How can a binder grip a β-sheet surface where greasy side chains lie among charged ones and a strand offers backbone groups for hydrogen bonding? That is the problem this site on archaeal elongation factor 1-beta poses for a nanobody. All structures and binding outcomes here come from computed models of the complex, not from measurement.

Target sequence: MGNVLVILRILPNSPDVDLDQLMERVKKTLPEKIVVREYKKEDMAFGLKSILVGLTMPDEEGYTETLEDKIRNVEGVEDITIENITRIL

Starting nanobody: DVQLVESGGGLVQAGGSLRVSCAASGRTLSDYVVGWFRQAPGKEREFVAAIIFSLGSTYYADSVKGRFTISRDSAKNTVYLQMNSLKPEDTAVYYCAAVDESQISSISSDDSYDYWGQGTQVTVSS

Predicted complex (target, then binder):
Amino acid sequence: MGNVLVILRILPNSPDVDLDQLMERVKKTLPEKIVVREYKKEDMAFGLKSILVGLTMPDEEGYTETLEDKIRNVEGVEDITIENITRIL
Amino acid sequence: DVQLVESGGGLVQAGGSLRVSCAASGRTLSDYVVGWFRQAPGKEREFVAAIIFSLGSTYYADSVKGRFTISRDSAKNTVYLQMNSLKPEDTAVYYCAAVDESQISSISSDDSYDYWGQGTQVTVSS
């Protein structure tokens, strides 16, 4: 169980990307200790959607860089933005 | 600025239940983390529970896990704390607090929260 909560946003590279399948690919690429807790599809402009994601991970050096590298390389991901990292307890 | 008003406190016998509410005005809570804290006489304010309003994710202090449930109602811009199996040790003033989710540094630290209600008293008699 992780010690920090990361709130991030995933921008898909096409409006045709199936966002639930995209999130399954994201979950598969992440190390076991990085756990997706919740995600929400949000409307952008002109029919585009993004995904707001809440995930937990250890408060240890290297996990944020690993998270970014792994997700950015998933098929269908245009970009990610980490909106916040906060300690849980 | 967001303004928070707690309600629903009262006197209840041990083993009973009570629901407290935190109604927000001024701004929608959609981008906020909302927490409940409590302070008993002579004690420091302590974390009880929190909800990430956007995602619905919830967090609890160990002392209340399994007994308390935090929830939200987006239409009413309100957060609830359902308190079951109440114990005399739960007697406290209960405060709700809020902070923009992009700015919170610790979910359980009262220092991380910017906006606070005035509190509602919960008294659990033995």
């Amino acid at each position: 169980m992780g010690n920090v909560l990361v709130i991030l946003r995933i921008l898909p590279n096409s409006p045709d990307v199936d966002l639930d399948q995209l999130m399954e690919r994201v979950k598969k690429t992440l190390p076991e200790k990085i756990v997706v807790r919740e995600y929400k599809k949000e409307d952008m402009a002109f029919g585009l959607k993004s995904i707001l994601v809440g995930l937990t991970m250890p408060d240890e050096e290297g996990y944020t860089e690993t998270l970014e590298d792994k997700i950015r390389n998933v098929e269908g991901v245009e970009d990610i933005t980490i909106e916040n990292i906060t300690r849980i307890l | 600025d967001v303004q928070l008003v707690e309600s629903g406190g009262g006197l209840v016998q041990a083993g009973g239940s009570l629901r407290v509410s935190c109604a927000a005005s001024g701004r929608t809570l959609s981008d906020y983390v909302v927490g409940w804290f409590r302070q008993a006489p002579g004690k420091e304010r302590e974390f009880v529970a929190a909800i990430i309003f956007s995602l619905g994710s919830t967090y609890y202090a160990d002392s209340v896990k399994g007994r308390f449930t935090i929830s939200r109602d987006s239409a009413k811009n309100t957060v609830y704390l359902q308190m079951n199996s109440l114990k005399p040790e739960d007697t406290a003033v209960y405060y709700c607090a809020a902070v923009d989710e992009s700015q919170i540094s610790s979910i359980s630290s009262d220092d991380s929260y910017d906006y606070w209600g005035q509190g509602t008293q919960v008294t659990v008699s033995s």

Residues are numbered sequentially along each chain, without an antibody numbering scheme. At the start, the binder's CDR3 loop runs along the target from Asn84 to Leu89. In CDR2, Ile52 and Tyr59 meet target Leu5, and Leu55 lies against target Glu38, Tyr39 and Leu52. Framework Phe47 touches target Leu89. Each variant is made from, and compared with, the current lead, meaning the best design so far.

What does I107Y do in CDR3? Computed binding goes down sharply. Binder Ile107 rests against target Leu5, Thr86 and Ile88 while its backbone pairs with that of Arg87. With tyrosine, the model cannot place the binder reliably, perhaps because the ring is too bulky to let the backbones meet.

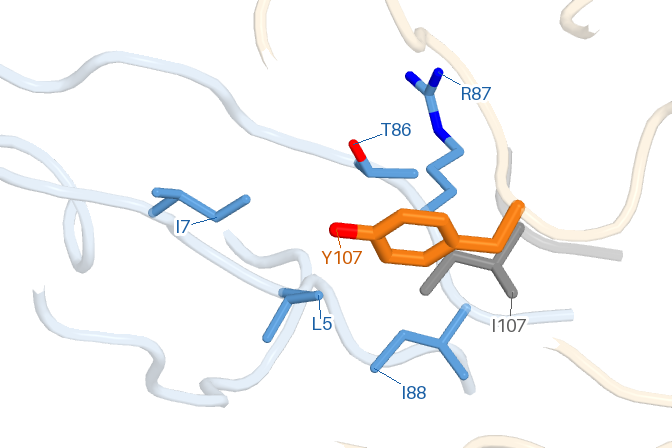
I107Y is shown with the old side chain in gray, the new one in orange, and target residues including Leu5, Thr86 and Ile88 in blue. Throughout, dashed lines are the polar contacts of just the one model drawn; the text follows the consensus of the predictions, so the two can differ.

How does the CDR3 pair I104M + I107V fare? It is predicted to be very harmful. Both original isoleucines touch target Thr86 and form backbone hydrogen bonds to its strand, and the variant has no dependable docking position. Methionine adds flexibility and valine removes a carbon, but their effects cannot be separated.

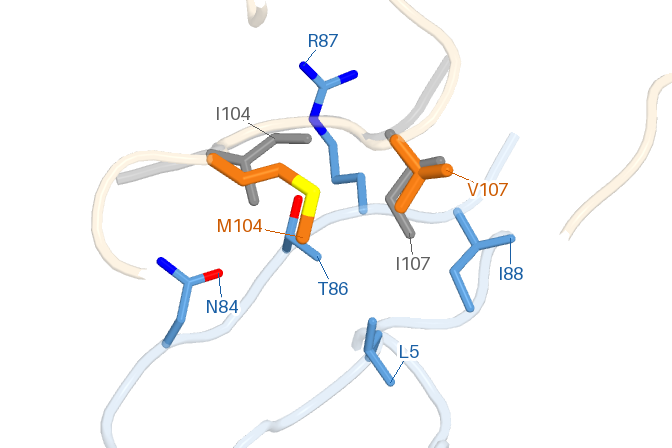
I104M + I107V appears beside target Leu5, Asn84, Thr86 and Ile88.

What happens with L55R + I107Y? The nanobody is far less likely to bind, by the model. No convincing complex emerges to replace the packing of binder Leu55 near target Leu52 and of binder Ile107 near target Ile88. Since I107Y is damaging alone, this says little about the arginine.

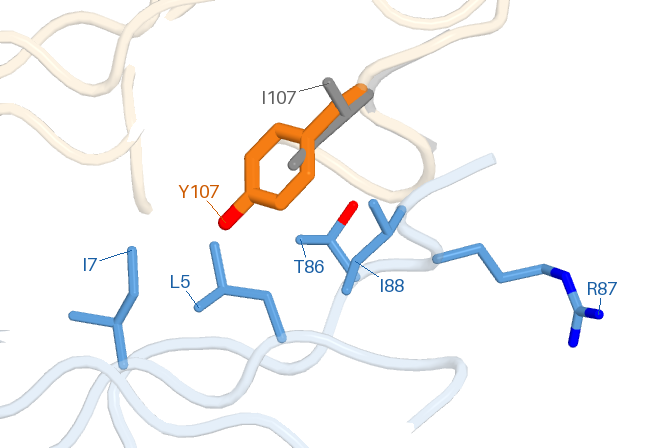
I107Y is shown near target Leu5, Thr86 and Ile88, with the variant overlaid on the earlier pose.

Does S105Q in CDR3 make a difference? It is predicted to be harmless but no help, so the starting design remains the current lead. Glutamine drops serine's hydrogen bond with target Thr86 but keeps the backbone pairing with Arg87, which needs no particular side-chain atoms.

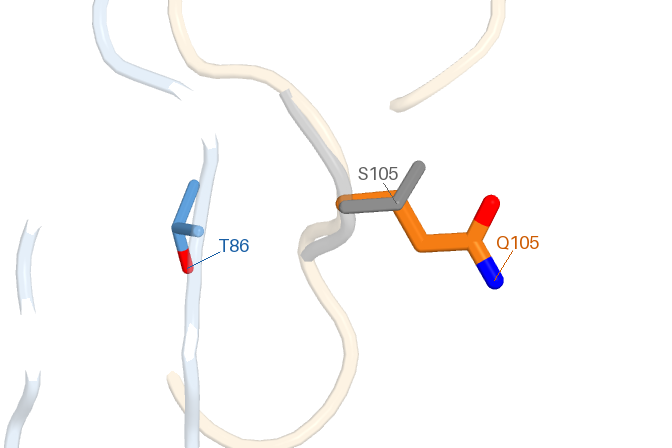
S105Q is drawn next to target Thr86.

What about Q103L + I104K, side by side in CDR3? The modelled interface deteriorates badly. Binder Gln103 only grazes target Asn84, whereas Ile104 lies on target Thr86 and hydrogen-bonds to the strand. The variant's placement is uncertain. A charge at this packing position is a plausible cause, though neither replacement is tested alone.

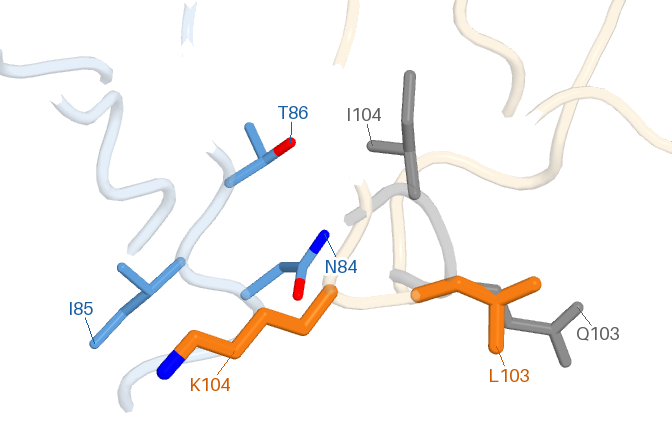
Q103L + I104K is superimposed on the earlier pose beside target Asn84, Ile85 and Thr86.

How does the interface respond to S106Q? The modelled interface improves, and this variant becomes the current lead. Like serine, binder Gln106 has a backbone hydrogen bond with target Thr86, but it also leans against Arg87. The longer, uncharged side chain probably adds contact area while suiting its polar neighbor.

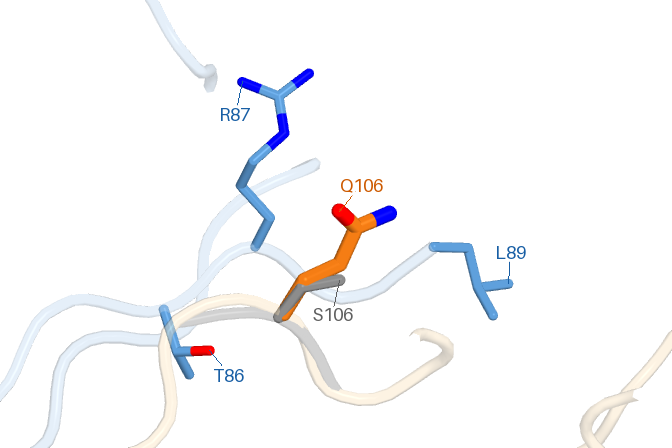
S106Q is shown with target Thr86, Arg87 and Leu89.

What follows from S57R in CDR2? Computed binding falls steeply. Binder Ser57 just brushes target Glu38, and with arginine the model finds no trustworthy arrangement. Although arginine could in principle pair with that glutamate, its bulk may be hard to fit, and target Arg37 puts a like charge nearby.

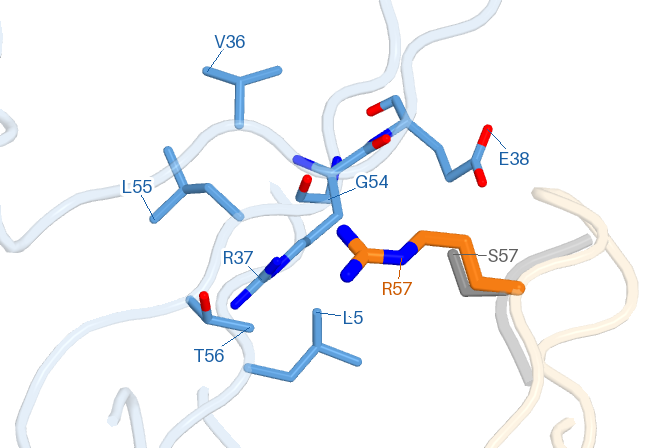
S57R is laid onto the earlier pose near target Leu5, Arg37, Glu38 and Thr56.

Does I104L, an exchange of isomers, matter? By the model, this variant is much less likely to bind. Leucine keeps the packing on target Thr86 and the backbone hydrogen bonds with Asn84 and Thr86. Farther along, binder Gln106 gains contact with target Leu89, but binder Ser108 loses its backbone pairing with target Ile88. Isoleucine branches at its β-carbon, which favors an extended backbone, so moving the branch may subtly reshape the loop.

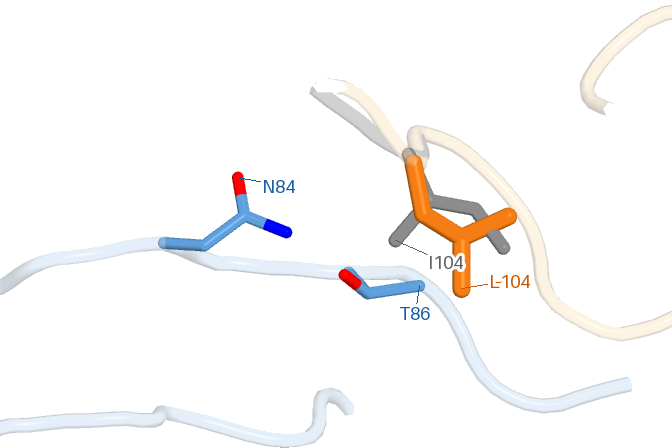
I104L appears alongside target Asn84 and Thr86.

What does L55R do by itself? The replacement is predicted to be severely harmful. In the current lead, binder Leu55 nestles among target Glu38, Tyr39, Leu52 and Val53, while the arginine variant cannot be docked with confidence. This partly nonpolar hollow probably suits a compact hydrocarbon better than a long, charged chain.

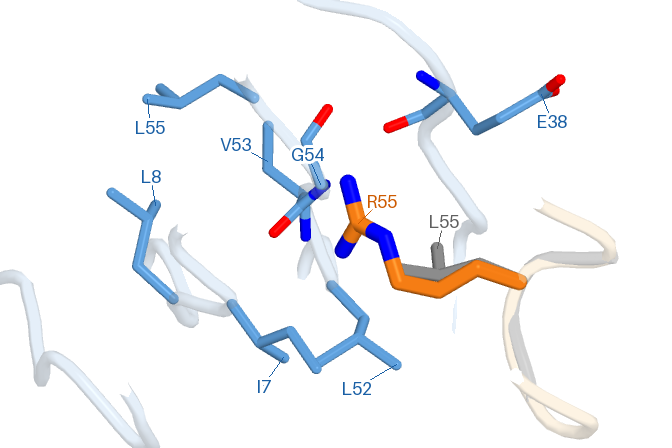
L55R is overlaid on the earlier pose among target Ile7, Glu38, Leu52 and Val53.

And Y59D, also in CDR2? Computed binding drops a long way. The ring of binder Tyr59 covers target Leu5 and Ile88, and with aspartate no reliable complex is predicted. A short carboxylate would likely leave those greasy side chains uncovered and be costly to strip of water.

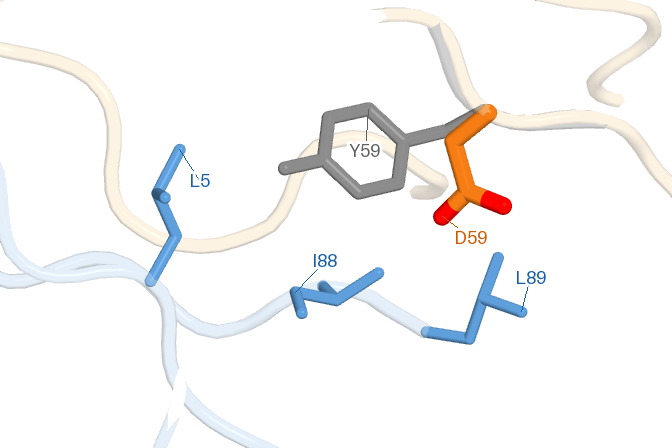
Y59D is set on the earlier pose next to target Leu5, Ile88 and Leu89.

How do two CDR3 arginines, S102R + S108R, perform? The modelled interface deteriorates greatly. Binder Ser102 scarcely reaches target Glu83 and Asn84, while binder Ser108 pairs backbones with target Ile88 and touches Leu89. The variant has no well-defined position, so its contacts cannot show which arginine is responsible.

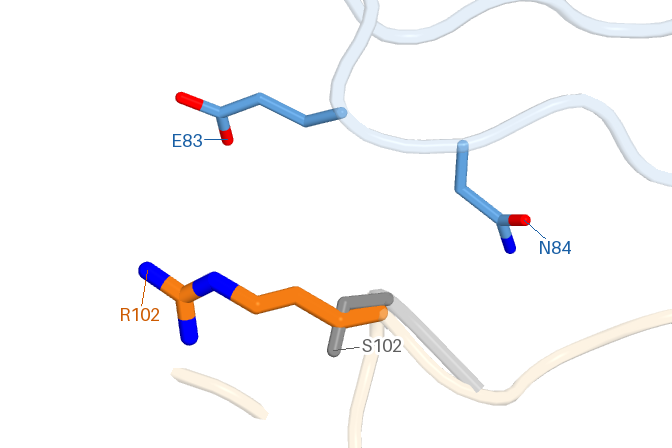
S102R is shown near target Glu83 and Asn84, with the variant placed on the earlier pose.

What comes of S54I + S57Y in CDR2? Together they are predicted to be very harmful. Where the serines hardly touch the target, Ile54 now meets target Lys40 and Leu52, and Tyr57 meets target Leu5, Arg37 and Glu38. However, binder Ser108 loses its backbone bond to target Ile88. The added bulk may shift the nanobody enough to loosen CDR3, despite the extra local packing.

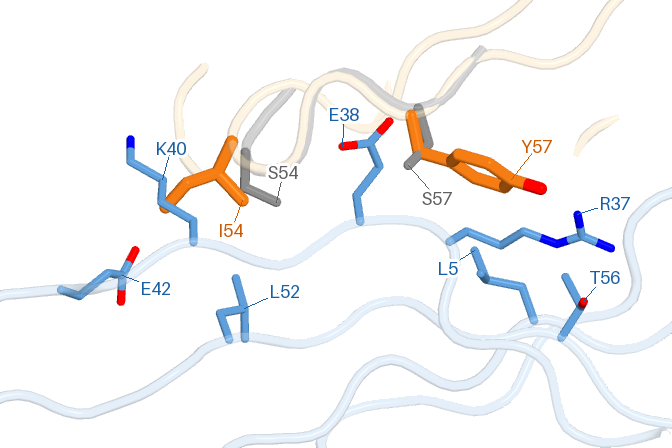
S54I + S57Y is drawn with target residues including Leu5, Arg37, Glu38, Lys40 and Leu52.

Where does S108N take the design? Computed binding goes down. Asparagine still touches target Leu89 but lacks serine's backbone pairing with Ile88. Target Leu89 also gains contact with binder Gln106 and loses it with Phe47. A small side chain may let this end of the loop sit closer to the strand.

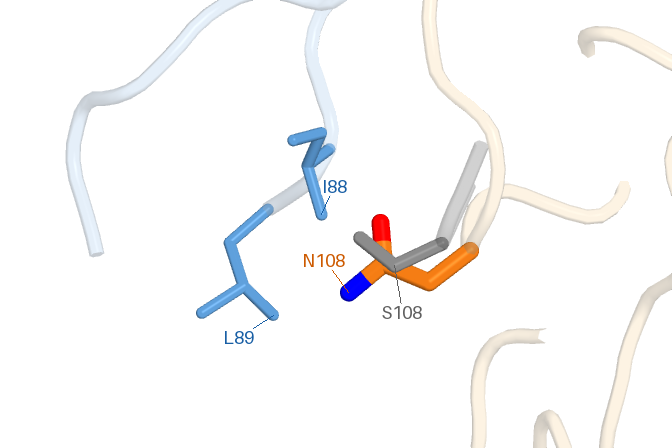
S108N appears beside target Ile88 and Leu89.

What is the effect of L55M? The model rates binding as far less likely. Methionine is nonpolar too, yet leucine's fit against target Glu38, Tyr39, Leu52 and Val53 gives way to an uncertain placement. Taken with L55R, this suggests that the hollow selects for shape as well as greasiness.

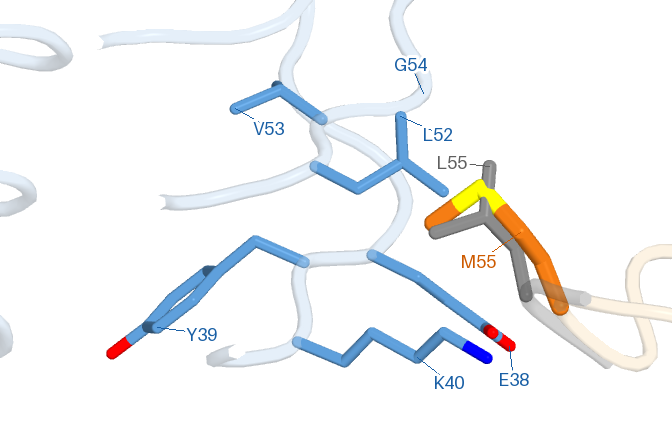
L55M is shown among target Glu38, Tyr39, Leu52 and Val53.

How does S102K + I107L turn out? The pair is predicted to be helpful and joins S106Q in the current lead. Unlike the short serine, binder Lys102 lies against target Glu83 and forms a salt bridge with it, and binder Glu101 no longer sits close to that like charge. Leu107 preserves isoleucine's contacts with target Thr86 and Ile88 and the backbone bond to Arg87. Better charge matching is a reasonable explanation, but neither replacement can be credited separately.

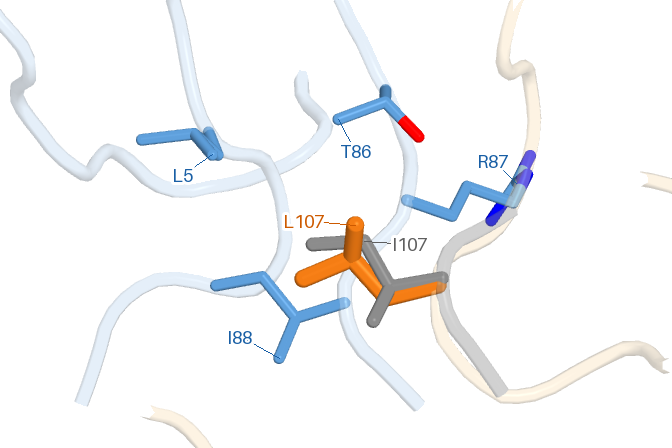
I107L is drawn against target Leu5, Thr86, Arg87 and Ile88.

What about the modest enlargement S57N? The modelled interface deteriorates sharply. Binder Ser57 only skims target Arg37 and Glu38, and asparagine yields no credible docking. Those faint contacts do not explain the result, although every variant that enlarges this position fares poorly.

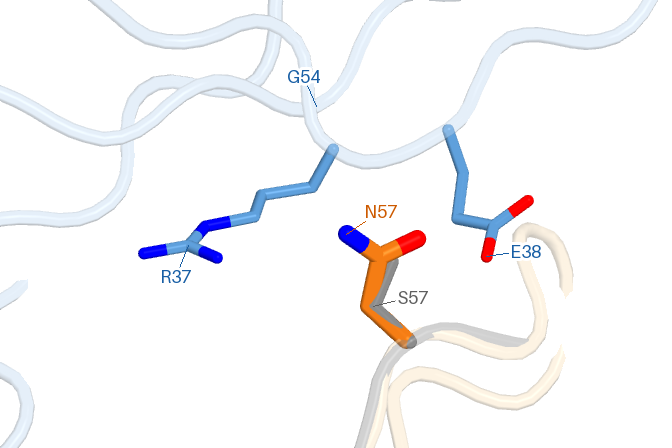
S57N is superimposed on the earlier pose near target Arg37, Glu38 and Gly54.

What does E101Y change in CDR3? Computed binding goes up, and the replacement is carried into the current lead. Tyrosine keeps glutamate's contact with target Ile7 and the backbone hydrogen bond with Asn84, and adds both packing and a hydrogen bond with Glu83. Binder Ser57 now rests on target Glu38, while binder Lys102 loses its salt bridge. A neutral ring bearing a hydroxyl seems well suited to this border between nonpolar and acidic surface.

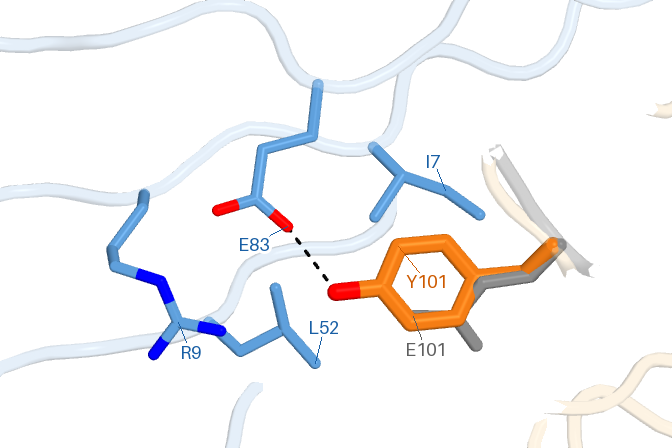
E101Y is shown with target Ile7, Arg9, Leu52 and Glu83.

How does I104V compare? Computed binding is essentially unchanged, and the current lead keeps isoleucine. Valine retains the contact with target Thr86 and the backbone hydrogen bond with Asn84. It shares the β-branch that leucine, methionine and lysine lack, supporting the idea that branching matters more than size here.

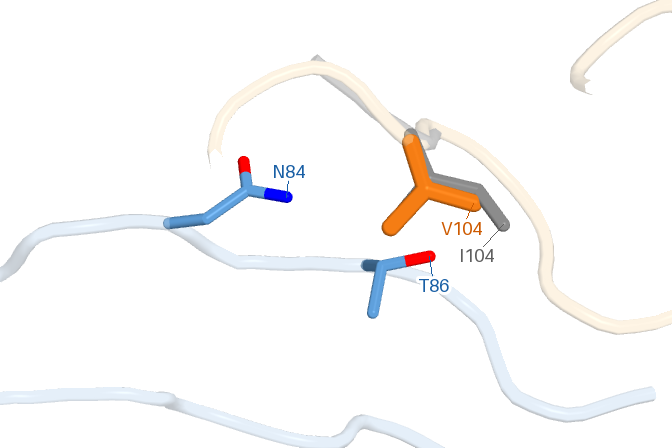
I104V appears next to target Asn84 and Thr86.

The best design overall carries E101Y + S102K + S106Q + I107L. Its interface is confidently predicted, and by the model it is far more likely to bind than the starting nanobody.

Final sequence: DVQLVESGGGLVQAGGSLRVSCAASGRTLSDYVVGWFRQAPGKEREFVAAIIFSLGSTYYADSVKGRFTISRDSAKNTVYLQMNSLKPEDTAVYYCAAVDYKQISQLSSDDSYDYWGQGTQVTVSS

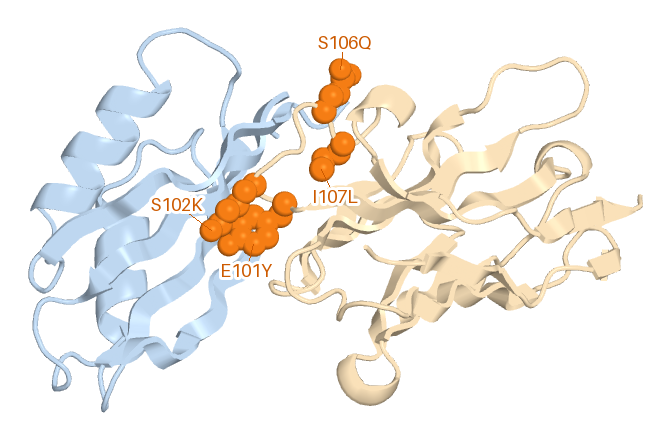
The whole final complex shows the target in pale blue and the binder in pale orange, with the side chains of E101Y + S102K + S106Q + I107L as orange spheres.

For this target, the predictions favor a CDR3 that follows the strand from Asn84 to Ile88 and keeps its backbone hydrogen bonds. On the binder, that goes with a β-branched isoleucine or valine at 104, glutamine at 106 to reach target Arg87, an aliphatic leucine or isoleucine at 107, and a small serine at 108. Position 105 accepts serine or glutamine. Near target Glu83, they prefer tyrosine to an acid at 101 and accommodate lysine at 102, tested only together with Leu107.

In CDR2, the predictions favor keeping Leu55 in its hollow and Tyr59 over target Leu5 and Ile88, with binder Ile52 and framework Phe47 supplying further nonpolar contact. They argue against tyrosine at 107, charged replacements at 55 or 59, anything larger than serine at 57, and even the conservative-looking L55M and I104L. Extra side-chain contact is not expected to pay if it costs the backbone pairing with target Ile88.